Researcher: The target is a bacterial DUF2442 domain-containing protein: MYEHEGICYAETTSPGIRIIAVKPLPNRMLRVTFSNGEIRRFDTKKLKGPAFAPLAEDAVFENPIIFHGILTWADGTIDVAPETVYAESQIDEEVSA

The starting binder is a nanobody, with both chains numbered sequentially: QVKLQQSGGGLVQPGGSLRLSCAASESISANYFRGWYRQAPGNQRELVATIDSGGGTYYADSVKGRFTISRDNAKNTVYLQMNNLEPGDTAVYYCNLIEIYSIYYVEPYWGQGTQVTVSS

In silico complex, binder last:
């Protein structure tokens, strides 16, 4: 379990879905494990706006941190709600046997 | 390597009940999720229910109040009790184990699947 320095977070609006694990994949995709037990793929290129521009650099993108169930990068200066990641993700049919 | 063996399933009339079982080949020392997914023809696989290593549960809205997930740690087995079954519950049901080693490393395992058919 990793902690991340940065902005102090209250839990967002509902006792809803959280992110438990994350693995960077090629093409700026992430494999994300959620608190309901699902593993999904999330395309970070769907994140729009200048706040996410630093994700274009591999050194930022490849170093996500989970802070209180929230996906973050760059010491918490970039974050995304777990519900957004879930809603924009796709089912990841695992390749392991 | 952990293997998951499913049992249960079959044909049942609407309103009926079934219990699915999923035995793991060895005890699981890591944090984990155990769960059930289902896939009807022409649809994506969908989450039905999970139970985590701490005993927390999650249910899809479509099954809340009708399905119950439980476990027997001595037998490394999880169960899905399905009550008041509807034709819409017809699917192949897959059990699943996700071992969580770190925020960067999880290992999933899947059972072989079992058919549940709800038909008059």
């Amino acid at each position: 379990m990793y902690e991340h320095e940065g902005i102090c977070y209250a839990e967002t609006t509902s006792p809803g879905i959280r992110i438990i694990a994350v693995k960077p994949l090629p093409n700026r995709m992430l494999r994300v494990t959620f608190s309901n037990g699902e593993i999904r793929r999330f395309d970070t290129k769907k994140l729009k706006g200048p706040a996410f521009a630093p994700l274009a650099e591999d050194a930022v993108f490849e170093n996500p941190i989970i802070f209180h169930g929230i996906l973050t990068w760059a010491d918490g200066t970039i974050d995304v709600a777990p519900e957004t990641v879930y809603a924009e993700s796709q089912i990841d049919e695992e390749v392991s046997a | 390597q952990v293997k998951l063996q499913q049992s249960g399933g079959g044909l049942v009339q609407p309103g009926g009940s079934l219990r699915l079982s999923c035995a793991a080949s060895e005890s699981i020392s890591a944090n984990y999720f155990r769960g059930w997914y289902r896939q009807a023809p022409g649809n994506q696989r969908e989450l039905v229910a999970t139970i985590d290593s701490g005993g927390g549960t999650y249910y899809a809205d479509s099954v809340k109040g009708r399905f119950t997930i439980s476990r027997d740690n001595a037998k490394n087995t999880v169960y899905l009790q399905m009550n008041n079954l509807e034709p819409g519950d017809t699917a192949v049901y897959y059990c699943n184990l996700i071992e969580i080693y770190s925020i960067y490393y999880v290992e999933p395992y899947w059972g072989q699947g079992t058919q549940v058919t709800v038909s008059s």

Modeller: All the structures here, and every rise, fall or lack of change in binding, are computed estimates rather than measurements.

Researcher: The first variant changes the binder's phenylalanine 33 to leucine, isoleucine 103 to glutamate and proline 108 to leucine. Is that a predicted gain, loss or neutral for binding?

Modeller: A large predicted loss, with no reliable bound structure. Originally, Phe33 in CDR1 rests on target Ser35, Asn36 and Gly37. In CDR3, Ile103 forms a backbone hydrogen bond with target Val22 and touches Ile66, while Pro108 lies against target Ile39 and Glu94. With all three changed together, no single mutation can be blamed.

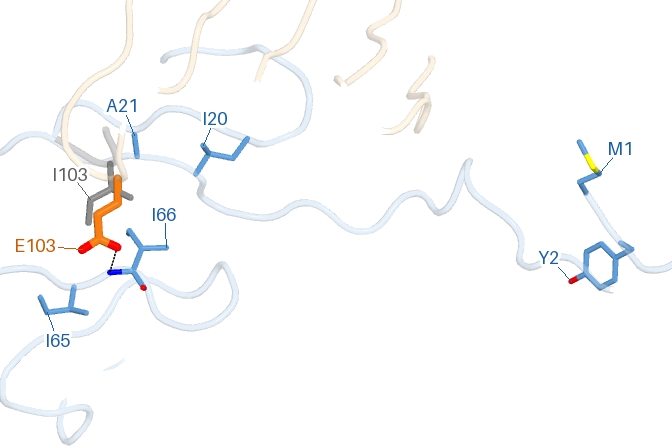
Isoleucine 103 to glutamate near target Ile20, Ala21 and Ile66, with the old side chain gray, the new one orange and target residues blue. Throughout, dashed lines are the polar contacts of just the one model drawn; the discussion ignores those that don't recur across predictions.

Researcher: Should I expect tyrosine 58 to arginine to boost binding?

Modeller: No, expect a steep decline. Tyr58 in CDR2 leans on target Asn36, and with arginine the binder has no convincing placement. A flexible, charged chain is probably a poor substitute for a flat ring against that loop.

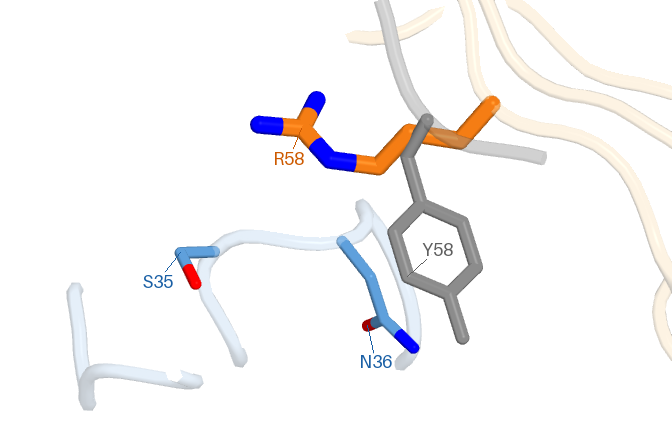
Tyrosine 58 to arginine beside target Ser35 and Asn36.

Researcher: With phenylalanine 33 to leucine alone, is the binder predicted to hold the target more tightly than the running best does?

Modeller: No, far less tightly, and no dependable complex emerges. Leucine is still hydrophobic, but presumably cannot cover the target's Ser35 to Gly37 stretch as the broad ring does. This mutation could account for the first variant's result, though that doesn't clear the other two.

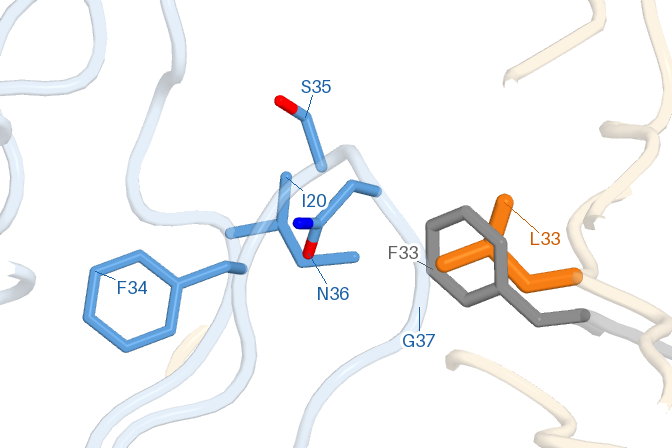
Phenylalanine 33 to leucine near target Ile20, Ser35, Asn36 and Gly37.

Researcher: Does the isoleucine 103 to lysine variant retain, exceed or fall short of the running best's predicted binding?

Modeller: It roughly retains it, so the starting design stays. Lys103 keeps the backbone bond with target Val22 and the contact with Ile66. Binder Tyr104 shifts its hydrogen bond from the backbone of target Pro64 to that of Ile66 and picks up Ile65, while binder Phe33 loses touch with target Asn36. Position 103 seems tolerant because its hydrogen bond uses the main chain.

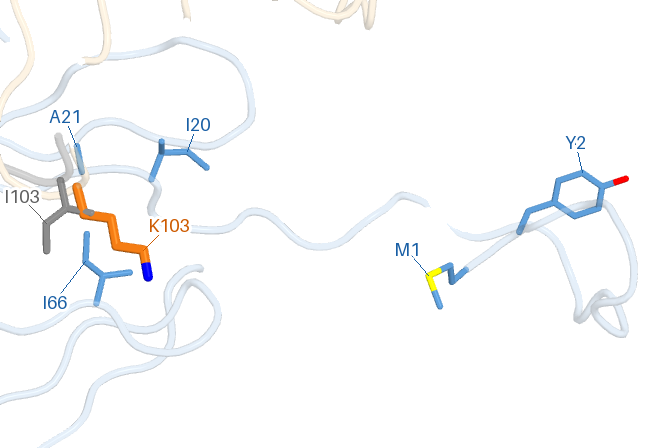
Isoleucine 103 to lysine near target Ile20, Ala21 and Ile66.

Researcher: Is a variant with tyrosine 58 to arginine, valine 106 to histidine and proline 108 to lysine a predicted improvement?

Modeller: No, it's a long step backward, without a trustworthy bound structure. Binder Val106 only grazes target Ala21, Thr33 and Ile39, whereas Tyr58 and Pro108 sit firmly on the target. Arg58 was very damaging alone, so we learn little about the other mutations.

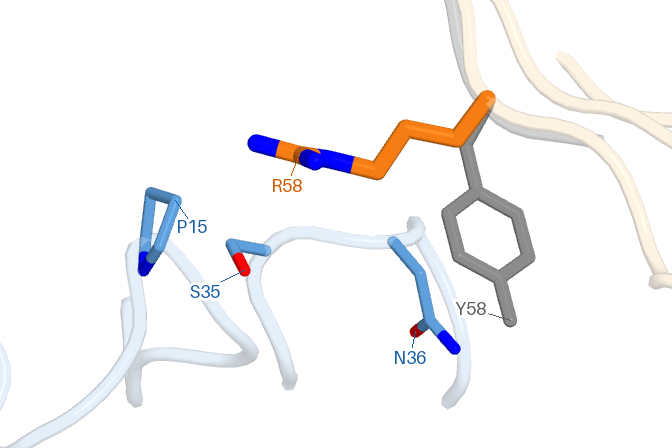
Tyrosine 58 to arginine, laid onto the earlier design's pose, near target Pro15, Ser35 and Asn36.

Researcher: Would predicted binding be better or worse after isoleucine 100 to phenylalanine?

Modeller: Much worse, apparently. Ile100 in CDR3 makes a hydrophobic contact with Ile20 on a target strand, and with phenylalanine the complex no longer settles into a clear arrangement. Both are nonpolar, so the ring's bulk or shape is the likely problem.

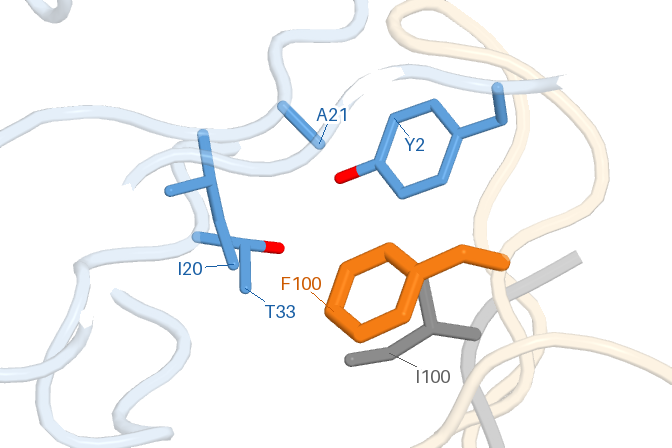
Isoleucine 100 to phenylalanine near target Tyr2, Ile20, Ala21 and Thr33.

Researcher: How would you label isoleucine 98 to serine: gain, loss or neutral?

Modeller: A large predicted loss, with no credible docking. Ile98 in CDR3 presses against Ile39 on a target strand. Small, polar serine probably leaves that hydrophobic side chain without a suitable partner.

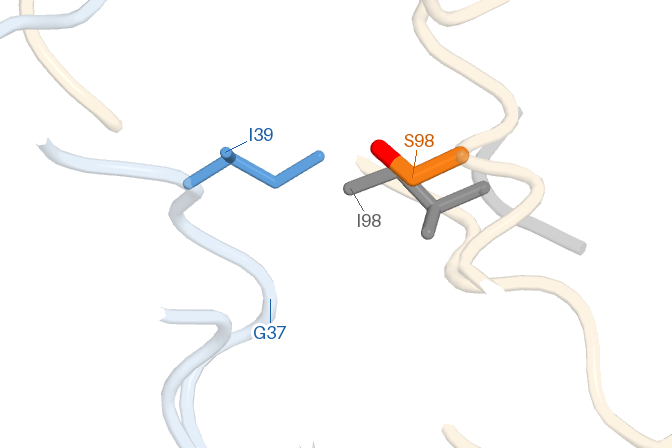
Isoleucine 98 to serine, laid onto the earlier design's pose, beside target Gly37 and Ile39.

Researcher: Should I expect a boost from tyrosine 104 to lysine, valine 106 to methionine and tyrosine 109 to aspartate?

Modeller: No, expect a sharp decline, and the bound arrangement becomes uncertain. Of these CDR3 residues, Tyr104 hydrogen-bonds to the backbone of target Pro64, Val106 merely brushes the target, and Tyr109 makes no lasting contact. That makes losing Tyr104 a plausible cause, but it isn't isolated.

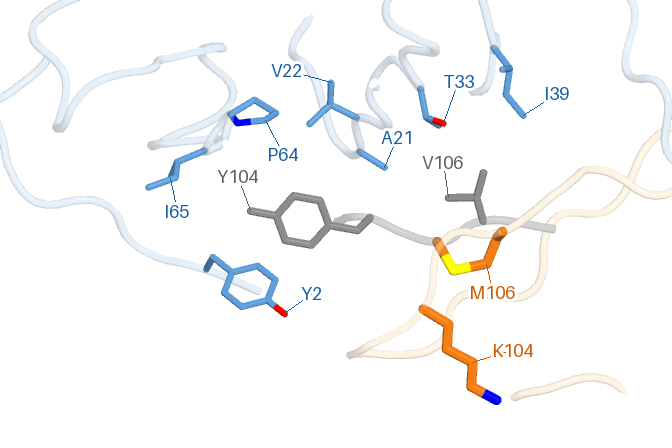
Tyrosine 104 to lysine and valine 106 to methionine, laid onto the earlier design's pose, near target Val22, Thr33, Ile39 and Pro64.

Researcher: Does a variant with isoleucine 98 to valine, isoleucine 103 to proline and glutamate 107 to arginine bind more tightly in the predictions?

Modeller: Yes, more tightly, and it becomes the running best with all three mutations. Val98 keeps the hydrophobic contact with target Ile39. Pro103 gives up target Ile66 but keeps the backbone bond with Val22, presumably through its carbonyl, as proline has no amide hydrogen. Glu107 skimmed target Ser96, while Arg107 has no stable partner. Binder Trp110 now reaches target Ser96, but binder Tyr37 and Tyr104 lose their hydrogen bonds to target Gly37 and Pro64.

These contacts don't clearly explain the gain. Proline may stiffen the loop, or the charge reversal may suit the target's acidic tail, but no one mutation can take the credit.

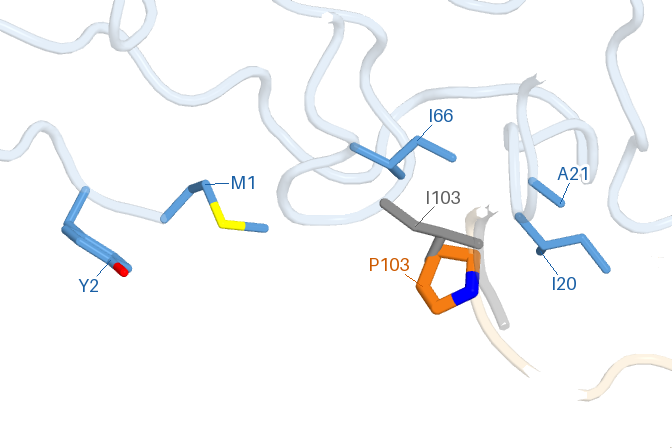
Isoleucine 103 to proline near target Ile20, Ala21 and Ile66.

Researcher: From there, does tyrosine 104 to tryptophan retain, exceed or fall short of the running best's predicted binding?

Modeller: It falls far short, leaving no reliable complex. In the running best, Tyr104 lies against target Val22 and Ile65 and hydrogen-bonds to the backbone of Ile66. Tryptophan is larger and lacks the hydroxyl, so it may be unable to fit and bond in the same way.

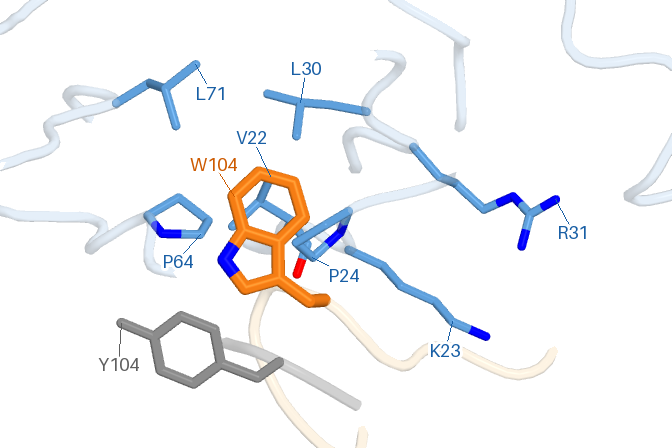
Tyrosine 104 to tryptophan, laid onto the earlier design's pose, near target Val22, Pro24, Leu30 and Pro64.

Researcher: Is proline 108 to glutamine an improvement over the running best?

Modeller: Yes, a predicted improvement, and it is carried forward. Pro108 simply touched target Ile39 and Val95. Gln108 keeps Ile39, hydrogen-bonds to the backbones of target Asp92 and Glu94, and bonds with Ser96 through its own backbone. Glutamine brings a side-chain amide and a backbone NH, both absent from proline, which probably help anchor the target's tail.

The binder's framework adjusts too. Arg45 gains a salt bridge with target Glu93, and Tyr37 takes over from Gln44 against target Ile91, while Trp110 loses its bond to target Val95 and its contact with Ser96.

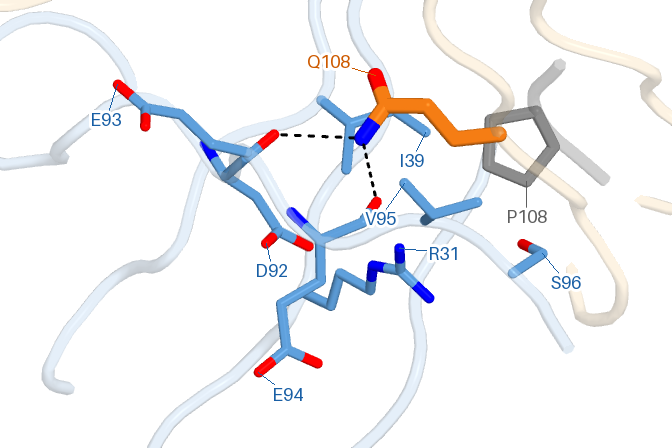
Proline 108 to glutamine among target Ile39, Asp92, Glu94, Val95 and Ser96.

Researcher: Would predicted binding be better or worse after tyrosine 105 to aspartate, arginine 107 to glutamate and glutamine 108 to asparagine?

Modeller: Worse, apparently, so the running best stands. Asn108 reproduces the contacts of Gln108, and neither residue at 105 engages the target steadily. Glu107 still touches target Ser96 but lacks the bond that Arg107 now makes to the backbone of Ala97. Binder Leu47 also loses target Asn36. Extra negative charge near an acidic tail may be responsible, though the mutations can't be separated.

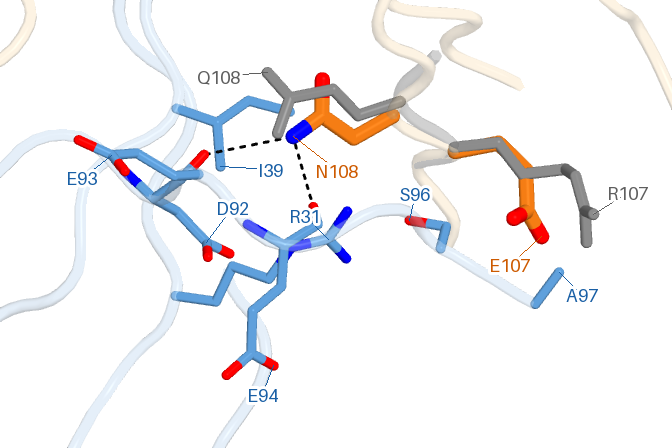
Glutamine 108 to asparagine and arginine 107 to glutamate near target Asp92, Glu94, Ser96 and Ala97.

Researcher: Label the variant with phenylalanine 33 to histidine, proline 103 to isoleucine and valine 106 to serine as gain, loss or neutral.

Modeller: A large predicted loss, despite new hydrogen bonds. Phe33 covered target Ile20, Ser35, Asn36 and Gly37, whereas His33 rests only on Gly37 and bonds to the backbone of Ser35. Ile103 keeps the bond with target Val22 and regains Ile66. Ser106 replaces glancing contacts with bonds to target Arg31 and Thr33. Meanwhile, binder Tyr104 and Arg107 lose their bonds to target Ile66 and Ala97. Reduced coverage at 33 is a reasonable suspect, but is not isolated here.

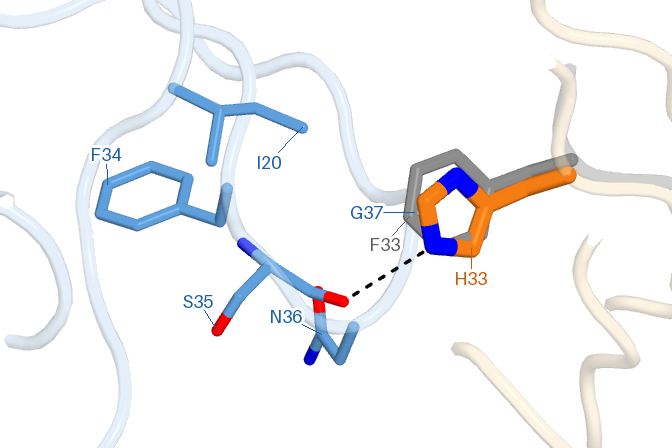
Phenylalanine 33 to histidine near target Ile20, Ser35, Asn36 and Gly37.

Researcher: Should I expect phenylalanine 33 to leucine, tyrosine 104 to phenylalanine and glutamine 108 to tryptophan to boost binding?

Modeller: No, expect a severe decline, with no convincing complex. Leu33 was already harmful alone in the starting design. Phe104 lacks the hydroxyl that probably bonds to target Ile66, and Trp108 removes the amide facing target Asp92 and Glu94. Any of them could contribute.

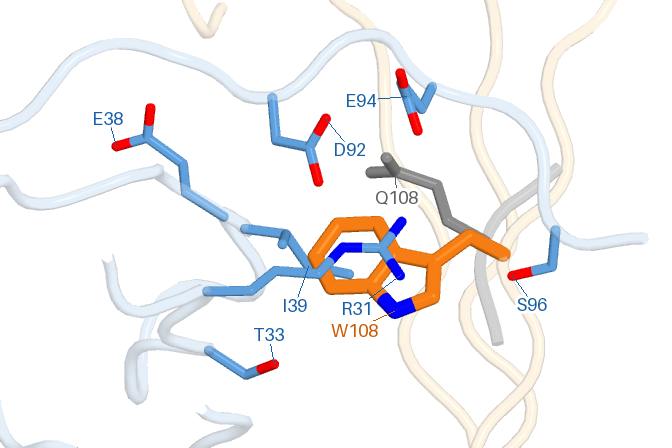
Glutamine 108 to tryptophan, laid onto the earlier design's pose, near target Ile39, Asp92, Glu94 and Ser96.

Researcher: Is the phenylalanine 33 to asparagine variant predicted to bind more tightly than the running best?

Modeller: No, far less tightly. Asn33 touches only target Gly37, giving up Ile20, Ser35 and Asn36. Together with the leucine and histidine variants, this suggests the site needs a broad, nonpolar ring.

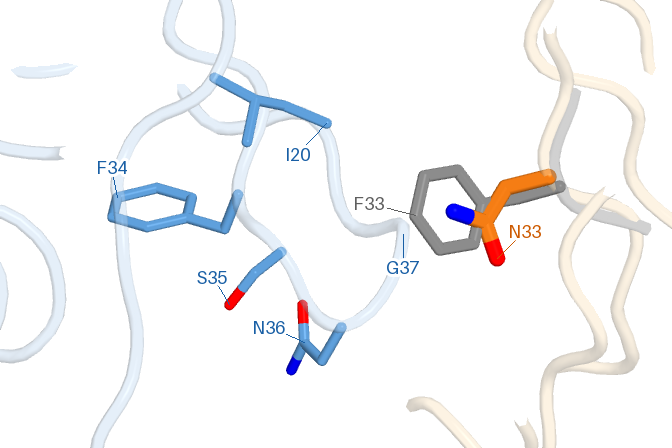
Phenylalanine 33 to asparagine near target Ile20, Ser35, Asn36 and Gly37.

Researcher: Does arginine 107 to serine retain, exceed or fall short of the running best's predicted binding?

Modeller: It about retains it, and Arg107 stays. Ser107 hardly reaches target Ser96 and loses the bond to Ala97, while binder Trp110 slips off target Val95. Those contacts, and a positive charge at 107, therefore seem dispensable.

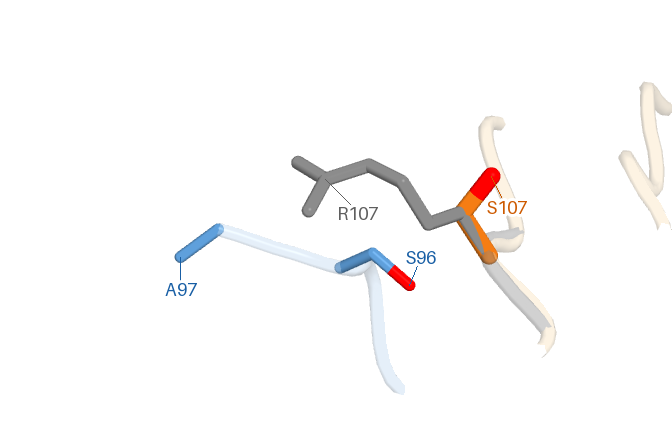
Arginine 107 to serine beside target Ser96 and Ala97.

Researcher: Which design is best overall?

Modeller: The one carrying isoleucine 98 to valine, isoleucine 103 to proline, glutamate 107 to arginine and proline 108 to glutamine. It is predicted to bind far better than the start, with a confidently modelled interface.

Its sequence is: QVKLQQSGGGLVQPGGSLRLSCAASESISANYFRGWYRQAPGNQRELVATIDSGGGTYYADSVKGRFTISRDNAKNTVYLQMNNLEPGDTAVYYCNLVEIYSPYYVRQYWGQGTQVTVSS

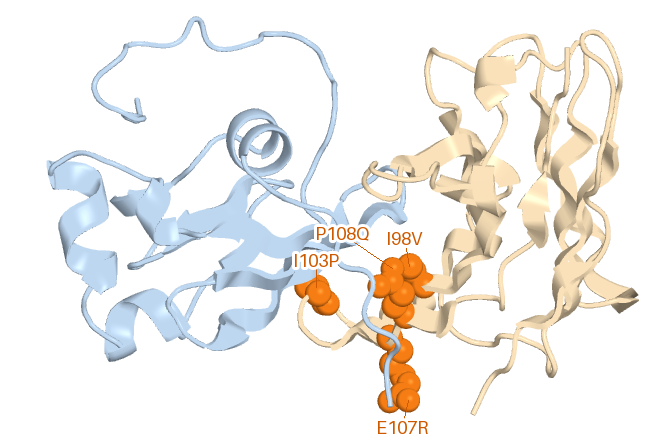
The whole final complex, with the target pale blue, the binder pale orange and side chains that differ from the start as orange spheres.

Researcher: What does this target want from a binder?

Modeller: The predictions favor aromatic cover for the target's Ser35 to Gly37 stretch, from binder Phe33 and Tyr58. They favor branched aliphatic residues against its strands, with Val98 on target Ile39 and Ile100 on target Ile20. Binder Tyr104 suits target Val22 and the backbone of Ile66, while position 103 keeps its backbone bond to Val22 with quite different side chains. The target's acidic tail is best met by an amide at 108, backed by binder Arg45 pairing with target Glu93. Position 107 accepts arginine or serine.

They argue against replacing Phe33, and against arginine at 58, serine at 98, phenylalanine at 100 and tryptophan at 104. Less certainly, they also disfavor adding acidic residues to CDR3.